The target is a galactose oxidase/kelch beta-propeller protein from Oligohymenophorea.

Target sequence: MHSDRDELAVTLGNDNCLYAIGGFGGENQTSLDSAERFNLKTLKWEKIASMNVKRRALTAVCLPDGIYAIGGFDGQNYLSSVEKYDENLNKWIFLSPLNHPRCTFSSIISPDFKYIYAIGGFNNRPLDTVERYSVVTENWEVINIMPNKRFMHNCILIQQQVYSNQNSPYIYKENY

Starting minibinder: MSLLEKVREAVRRFRESAKSSSFREAVEAFAREVKRILEESDDDDEDAQRQMAIALLEAIAELARRR

Folding the sequences together gives this model.
């Protein structure tokens, strides 16, 4: 039996596969660096390269250039590191790190696919900060103004439309 | 019953069955059930795949919340 994954990150990739990344579990009941994808045509799981670090309570998003795995907790440390999966190489490549390590947080992509927002989370205490990654500058910056609820909702709706064919609503409930 | 409602019921059954199955096995079984439902609806294959992806995301989010 393959490992269970709690506190994993899940995202739909550009290749019509569902990605399950990191988490907590496995034979040793530890933070995981492993990742796998579920092919929606063949209905089969396929293991892919492990990340460079173990991450539970991480987040993941998919942009046109790949899948980003962000932050988390490795069993000892809250993580600021960020990695992007390169499908051609089957490798995870480190990117610029967050300014503040965090786990148990939310991440969303902007409608124009230029930004990733890492929102709140935990690092020995609850975090009230938001960080924004720019695809153009390839850096994270702490922003002083929390995105408002309407902006956040619109980003979530756009992500749902990317996963939905045409304008069909889906069984996805509005979270939170 | 609409297609969306049938898939939502499959999600509810998945939630209950995931208590006794590995995550991977639960996802595979759920995907086969949803695929069968979508094939019976005679919808566009591409639309069906996207709706299945959404159903799988919901099922996985449910499983992750319970653990």
């Amino acid at each position: 039996m393959h490992s269970d994954r709690d506190e994993l990150a899940v995202t739909l990739g550009n290749d019509n596969c569902l990605y399950a990344i990191g988490g907590f579990g496995g034979e040793n009941q530890t933070s995981l660096d492993s990742a796998e994808r579920f092919n929606l045509k063949t209905l089969k799981w396929e293991k892919i390269a492990s990340m460079n670090v173990k991450r539970r309570a991480l987040t993941a998003v998919c942009l046109p250039d790949g899948i980003y795995a962000i932050g988390g907790f490795d069993g000892q440390n809250y993580l600021s590191s960020v990695e992007k999966y390169d499908e051609n190489l089957n490798k995870w490549i480190f990117l610029s790190p967050l300014n503040h390590p965090r786990c148990t947080f939310s991440s969303i992509i902007s409608p124009d696919f230029k930004y990733i927002y890492a929102i709140g989370g935990f690092n020995n205490r609850p975090l009230d900060t938001v960080e924004r990654y720019s695809v153009v500058t390839e850096n994270w910056e702490v922003i002083n103004i929390m995105p408002n609820k309407r902006f956040m909702h619109n980003c979530i709706l756009i992500q749902q439309q990317v996963y939905s064919n045409q304008n069909s609503p889906y069984i996805y409930k509005e979270n939170y | 019953m609409s297609l969306l409602e049938k898939v939502r019921e499959a999600v509810r059954r998945f939630r209950e069955s995931a208590k006794s199955s590995s995550f991977r096995e639960a996802v595979e079984a759920f995907a086969r059930e949803v695929k069968r439902i979508l094939e019976e609806s005679d919808d566009d294959d591409e639309d069906a795949q996207r709706q299945m992806a959404i159903a799988l995301l919901e099922a996985i989010a449910e499983l992750a919340r319970r653990r």

All structures and binding effects described here are predicted by computation, and none has been measured.

## Mutant 1: Arg24→Lys/Met52→Val

Arg24, on the binder's second helix, lies against target Trp45 and forms a salt bridge with Glu36. Met52, on the third helix, touches target Leu43. The pair of edits appears neutral for predicted binding, so the starting design remains the parent, the design each mutant is built on and compared with.

The binder shifts, and Lys24 keeps both partners while adding a hydrogen bond to the Trp45 backbone. The shorter Val52 loses Leu43. Gain and loss may cancel, or both may be minor.

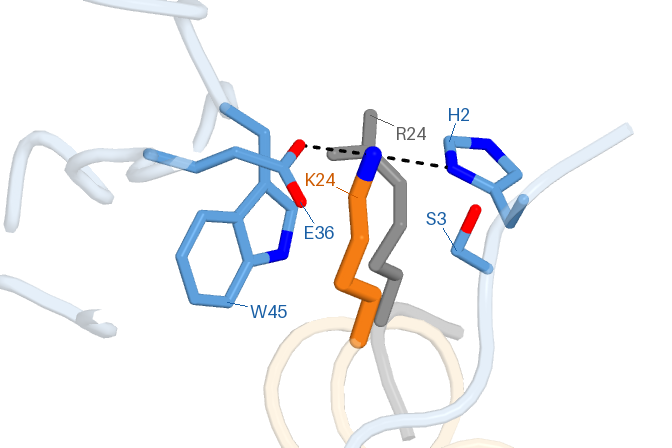
Arg24→Lys near target Glu36 and Trp45, with the old side chain in gray, the new one in orange and target residues in blue. Each close-up shows one of several predicted models, with close polar atoms joined by dashes; only those that persist from model to model count as bonds in the text.

## Mutant 2: Ile54→Val

Ile54, on the binder's third helix, rests on target Tyr163 and Ser164. Versus the parent, this mutant is predicted to bind about equally well, and the edit is not kept.

Valine, one carbon smaller, holds Tyr163 but loses Ser164 as the binder moves. The Ser164 contact seems dispensable here.

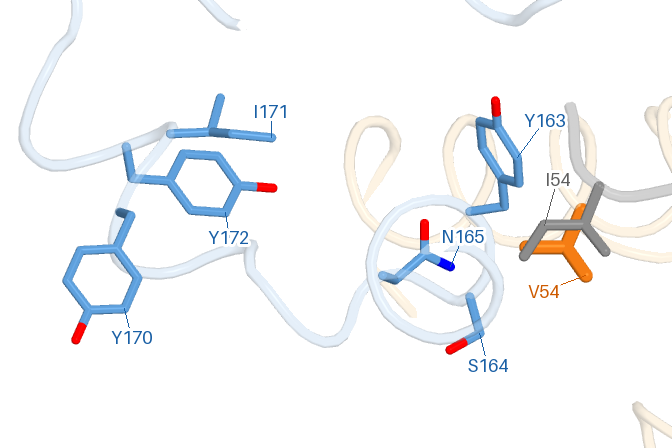
Ile54→Val beside target Tyr163 and Ser164.

## Mutant 3: Arg8→Thr

Arg8, on the binder's first helix, has no lasting contact with the target. Predicted affinity declines from the parent's, and the edit is dropped.

The mutant has no reliable placement on the target, and contacts do not explain why. Threonine branches close to the backbone and suits helices less well than arginine, so the cost may lie in the binder's own fold.

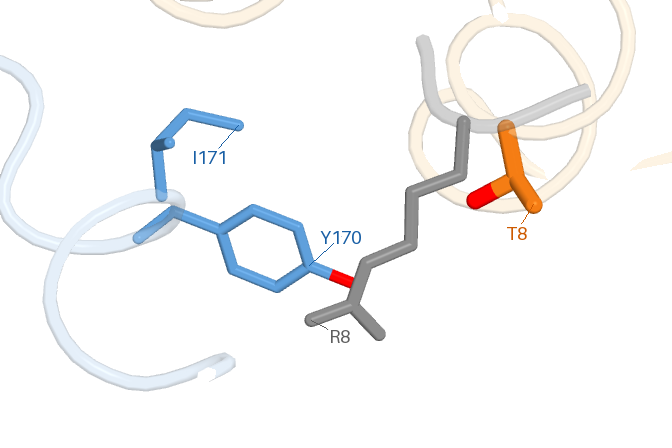
Arg8→Thr, shown with target Tyr170 and Ile171.

## Mutant 4: Glu46→Asp/Arg50→Leu

Both positions are on the binder's third helix. Glu46 makes no steady target contact, while Arg50 lies along target Ser164 and Asn165. In the prediction, the mutant underperforms the parent and is set aside.

No trustworthy binding position emerges. Leucine may be a poor match for those polar neighbors, and aspartate favors helices less than glutamate, but the two effects cannot be separated.

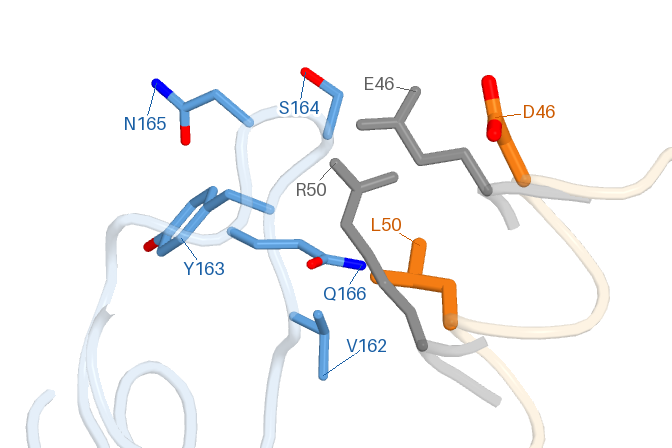
Glu46→Asp/Arg50→Leu, shown with target Tyr163, Ser164 and Asn165.

## Mutant 5: Arg24→Lys/Asp42→Gly

Binder Arg24 engages target Glu36 and Trp45, while Asp42 sits in the loop between the second and third helices, without a regular target partner. The edits appear to boost predicted binding, and this mutant becomes the parent.

Lys24 again keeps the salt bridge and bonds to the Trp45 backbone. Gly42 stays off the target, but the binder resettles and its Glu28 reaches target Phe38. Glycine may ease the turn between helices. Lysine came with a different second edit in mutant 1, so neither edit can be credited alone.

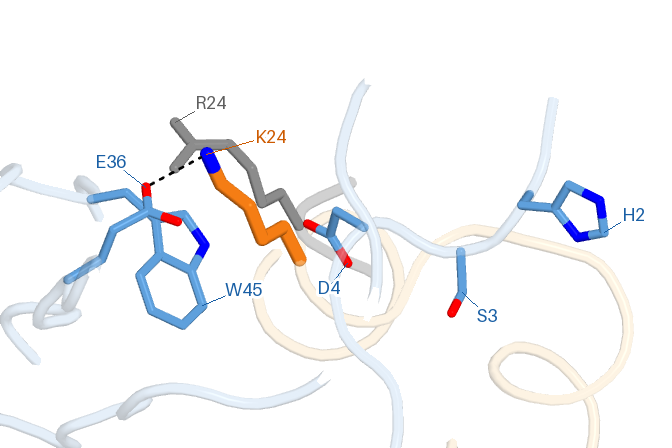
Arg24→Lys near target Glu36 and Trp45.

## Mutant 6: Lys24→Val/Ile54→Val

Binder Lys24 pairs with target Glu36 and both touches and hydrogen-bonds to Trp45. Ile54 has no consistent target contact in this parent. The mutant is expected to be a much weaker binder than the parent and is discarded.

Its position on the target is uncertain. Valine at 24 can supply neither the charge nor the side-chain hydrogen bond. Since Ile54→Val alone was neutral earlier, losing lysine is the likelier cause, although that test used a different parent.

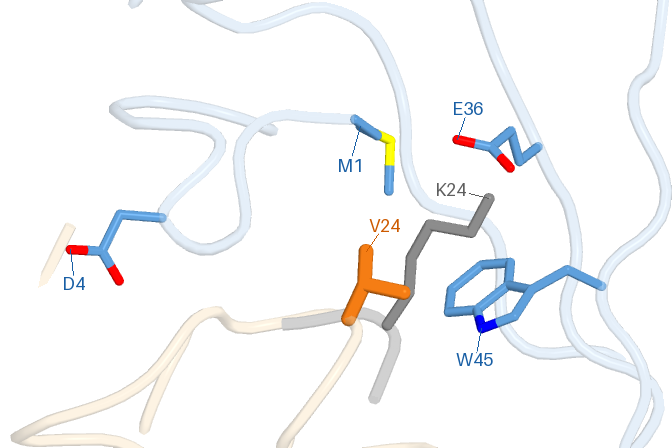
Lys24→Val near target Glu36 and Trp45.

## Mutant 7: Ala53→Gly

Ala53, on the binder's third helix, presses against target Leu12. Computed affinity improves over the parent's, and Gly53 is carried forward.

Glycine only grazes target Leu12 and Leu40, and the binder repositions. Because glycine usually destabilizes a helix, the benefit plausibly comes from fit: removing the methyl group may let the helix settle better against the target's strands.

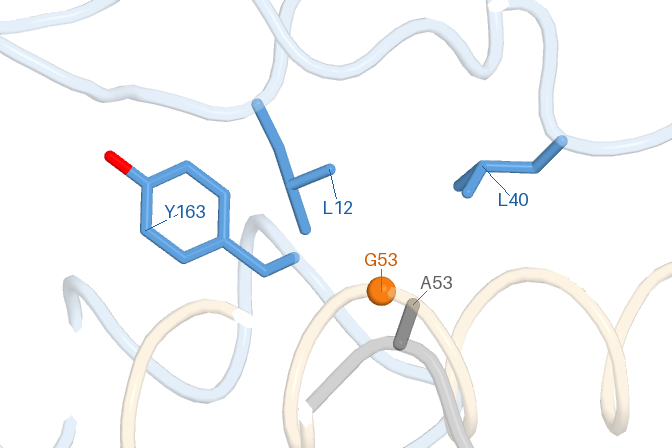
Ala53→Gly beside target Leu12 and Leu40.

## Mutant 8: Gln49→Phe/Ala55→Val

On the binder's third helix, Gln49 hydrogen-bonds to target Asn16 and touches Lys41, while Ala55 brushes Tyr172. The mutant is predicted to perform like the parent, which stays in place.

Phe49 trades the hydrogen bond for packing against Leu40 and Lys41, and Val55 has no stable contact. As the binder moves, its Val27 reaches target Leu18, Glu28 bonds to Trp45 and Glu46 pairs with Lys41. Lys24 loses some packing and its bond to the Trp45 backbone, so the changes may offset each other.

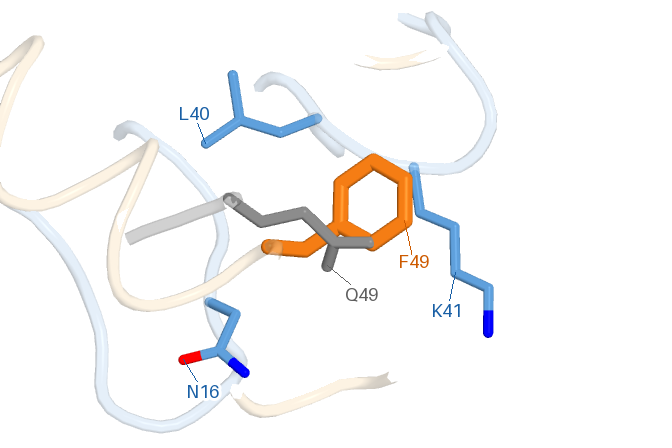
Gln49→Phe among target Asn16, Leu40 and Lys41.

## Mutant 9: Glu58→Gln/Ile60→Leu

Further along the binder's third helix, Glu58 hydrogen-bonds to target Gln160 and Ile60 sits on Val10. These edits appear to compromise predicted binding and are not retained.

Gln58 loses that bond and only skims Gln161, while Leu60 keeps Val10. The binder shifts, also breaking the bond from its Gln49 to target Asn16. The lost polar contacts could explain the decline, but so could the altered shape at 60.

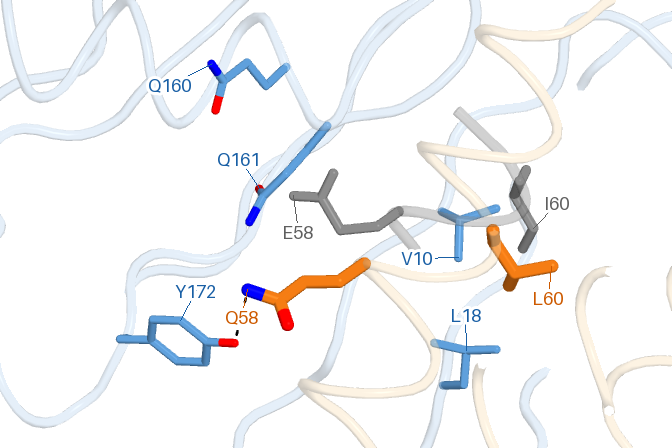
Glu58→Gln/Ile60→Leu, shown with target Val10, Leu18, Gln160 and Gln161.

## Mutant 10: Arg50→Tyr

In this parent, binder Arg50 lies against target Tyr163 and Ser164. Versus the parent, the mutant is predicted to be the weaker binder, so arginine stays.

Tyr50 leaves both partners for target Leu12, and the binder moves. Together with the leucine in mutant 4, this suggests that the site prefers a long, flexible, charged side chain to a more hydrophobic one.

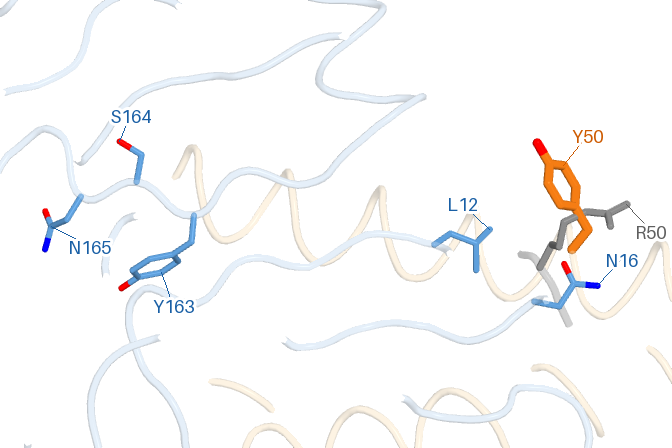
Arg50→Tyr with target Leu12, Tyr163 and Ser164.

## Mutant 11: Val27→Thr/Ile54→Val

Val27, on the binder's second helix, nestles against target Phe38 and Trp45. Ile54 now touches target Tyr163, Ser164 and Tyr172. Predicted affinity falls far below the parent's, and both edits are dropped.

Thr27 keeps its aromatic neighbors but places a hydroxyl against them, probably a costly group to bury. Val54 makes only glancing contacts, and in the shifted complex binder Lys24 loses its bond to the Trp45 backbone. Threonine is a reasonable suspect, though Ile54 also has more to lose here than before.

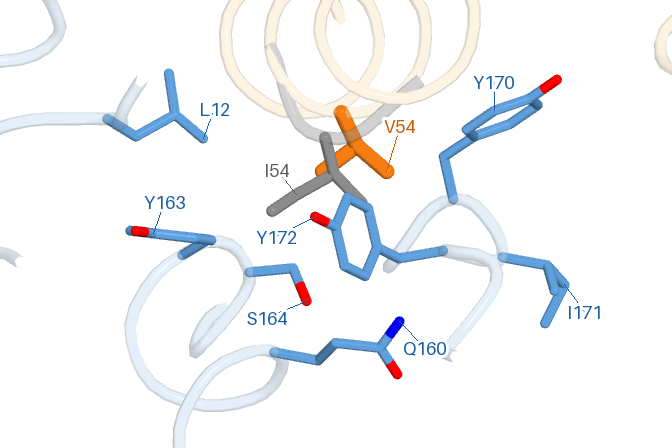
Ile54→Val near target Tyr163, Ser164 and Tyr172.

## Mutant 12: Leu56→Val

Leu56, on the binder's third helix, meets target Leu18. In the prediction, the mutant underperforms the parent by a wide margin and is rejected.

Val56 still touches Leu18, but binder Leu57 loses target Leu12 and Gln49 loses its bond to Asn16. A new contact from binder Phe23 to target Ala20 apparently does not compensate. The shorter, branched valine probably fills this hydrophobic site less well and may also weaken the helix.

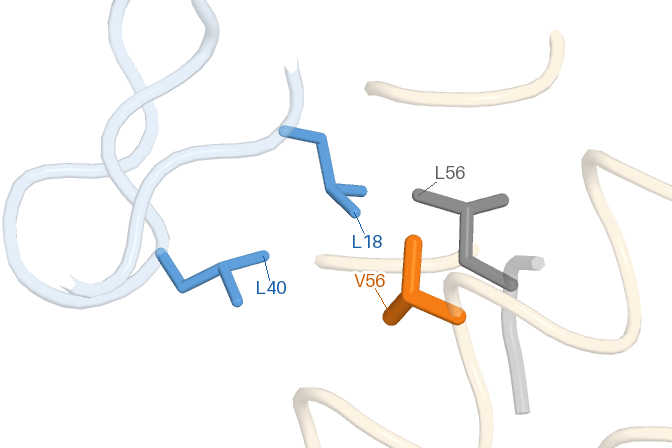
Leu56→Val beside target Leu18 and Leu40.

## Mutant 13: Ala31→Gly/Gln49→Leu

Ala31, on the binder's second helix, touches target Phe38. Gln49 bonds to target Asn16 and leans on Lys41. The edits appear to boost predicted binding greatly, and this mutant becomes the parent.

Gly31 only brushes Phe38 and Leu43, while Leu49 fits against Asn16, Leu40 and Lys41. The binder shifts so that its Ala18 and Phe23 meet target Met1, with Ala18 forming a backbone-to-backbone hydrogen bond. Lys24 gives up its bond to the Trp45 backbone, which is evidently not essential. Extra room at 31 and nonpolar packing at 49 may both help. Neither was tested alone, and the neutral result with Phe49 suggests that hydrophobicity there is no guarantee.

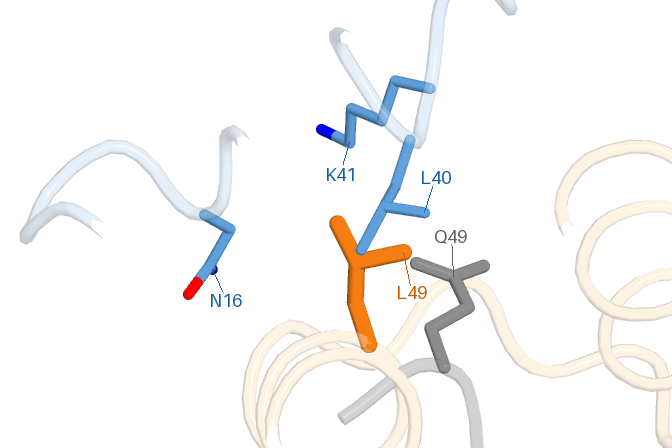
Gln49→Leu among target Asn16, Leu40 and Lys41.

## Mutant 14: Met52→Val/Leu57→His

On the binder's third helix, Met52 now has no persistent target contact, while Leu57 lies on target Val10 and Thr11. The mutant is expected to bind far more weakly than the parent and is not kept.

The prediction finds no dependable binding position. A polar histidine ring probably fits badly where leucine covers the target's strand. Val52 was tolerated in mutant 1, which points toward His57 without isolating it.

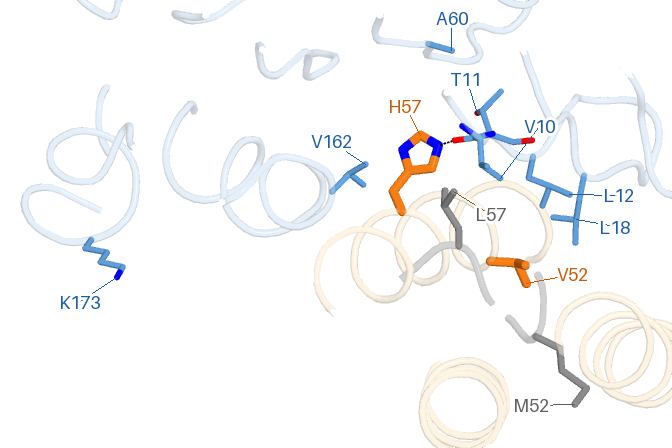
Met52→Val/Leu57→His, shown with target Val10, Thr11, Leu12 and Leu18.

## Mutant 15: Ser21→Lys/Ile54→Val

Ser21, in the loop before the binder's second helix, lightly touches target Met1 and His2. Ile54 rests on target Tyr163. Computed affinity shows no real departure from the parent's, and the parent is retained.

Lys21 remains just as peripheral. Val54 moves to target Gln160 while binder Arg50 takes up Tyr163, which may cover the loss.

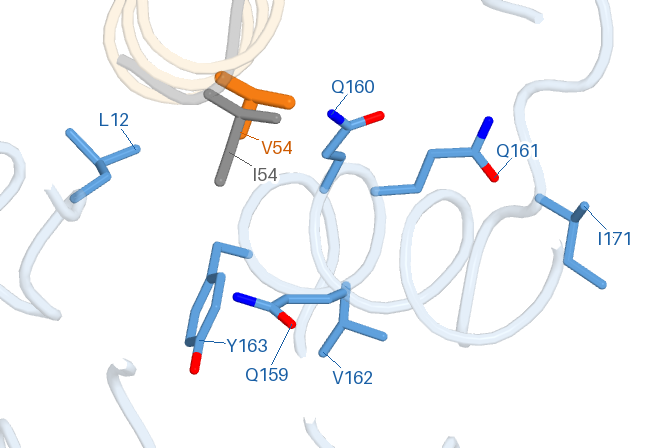
Ile54→Val near target Gln160 and Tyr163.

## Mutant 16: Phe23→Tyr

Phe23, on the binder's second helix, contacts target Met1, Ser3 and Trp45, and its backbone bonds to that of His2. The mutant is predicted to fall far short of the parent, so phenylalanine stays.

Tyr23 retains only Met1. The binder moves, its Ala18 loses target Met1 and its Val27 loses Leu18. The added hydroxyl likely finds neither room nor a partner in this largely nonpolar site, disturbing the surrounding interface.

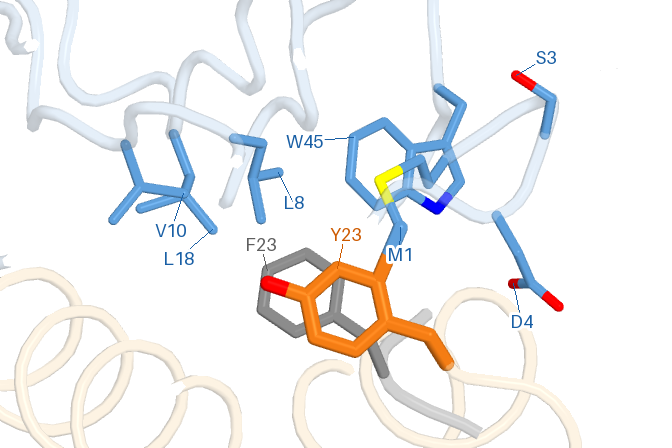
Phe23→Tyr among target Met1, Ser3, Leu8 and Trp45.

## The resulting design

The best design is mutant 13, which carries Arg24→Lys/Ala31→Gly/Asp42→Gly/Gln49→Leu/Ala53→Gly. It is predicted to bind far better than the starting design, and its interface is modelled with confidence.

Final sequence: MSLLEKVREAVRRFRESAKSSSFKEAVEAFGREVKRILEESGDDDEDALRQMGIALLEAIAELARRR

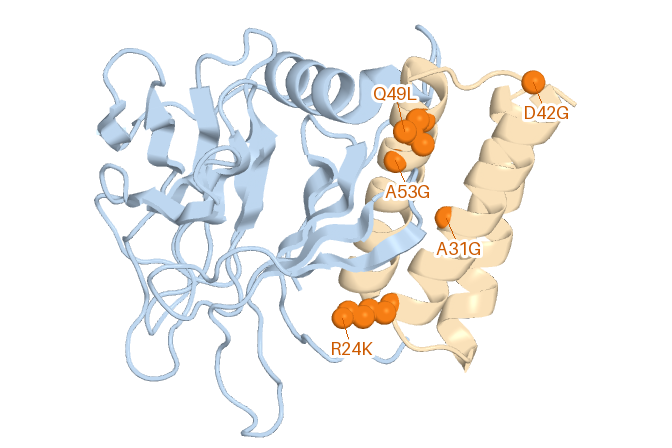
The final complex, with the target in pale blue, the binder in pale orange and side chains that differ from the start as orange spheres.

## What this target wants

The predictions favor a closely fitted hydrophobic face on the binder's second and third helices. Phe23 and Val27 cover target Trp45, with Val27 also reaching Leu18 and Phe38. Leu56, Leu57 and Ile60 cover the strands bearing target Val10, Thr11 and Leu18. Size and polarity both seem to matter: Tyr23 and Val56 each carry a large predicted cost alone, as do the paired edits containing Thr27 or His57.

Around that core, the predictions favor a positive charge at binder position 24 for target Glu36, and arginine at 50, which in the final complex hydrogen-bonds to target Asn16 and the Gly13 backbone. Leu49 fits beside target Leu40 and Lys41, and binder Glu46 pairs with Lys41. Binder Ala18 and Phe23 also make backbone bonds to the target's first two residues, a contact to treat cautiously if the full protein extends beyond this sequence.

Smaller can be better. Glycine is favored at binder position 53, while the glycines at 31 and 42 are supported only in combination with other edits. Position 21 appears permissive, and valine at 54 is tolerated in some settings but shows no predicted gain. Overall, the predictions argue against polar groups in the core, a shorter side chain at 56, hydrophobic replacements at 24 or 50, and treating a position such as Arg8 as free to change merely because it lacks target contacts.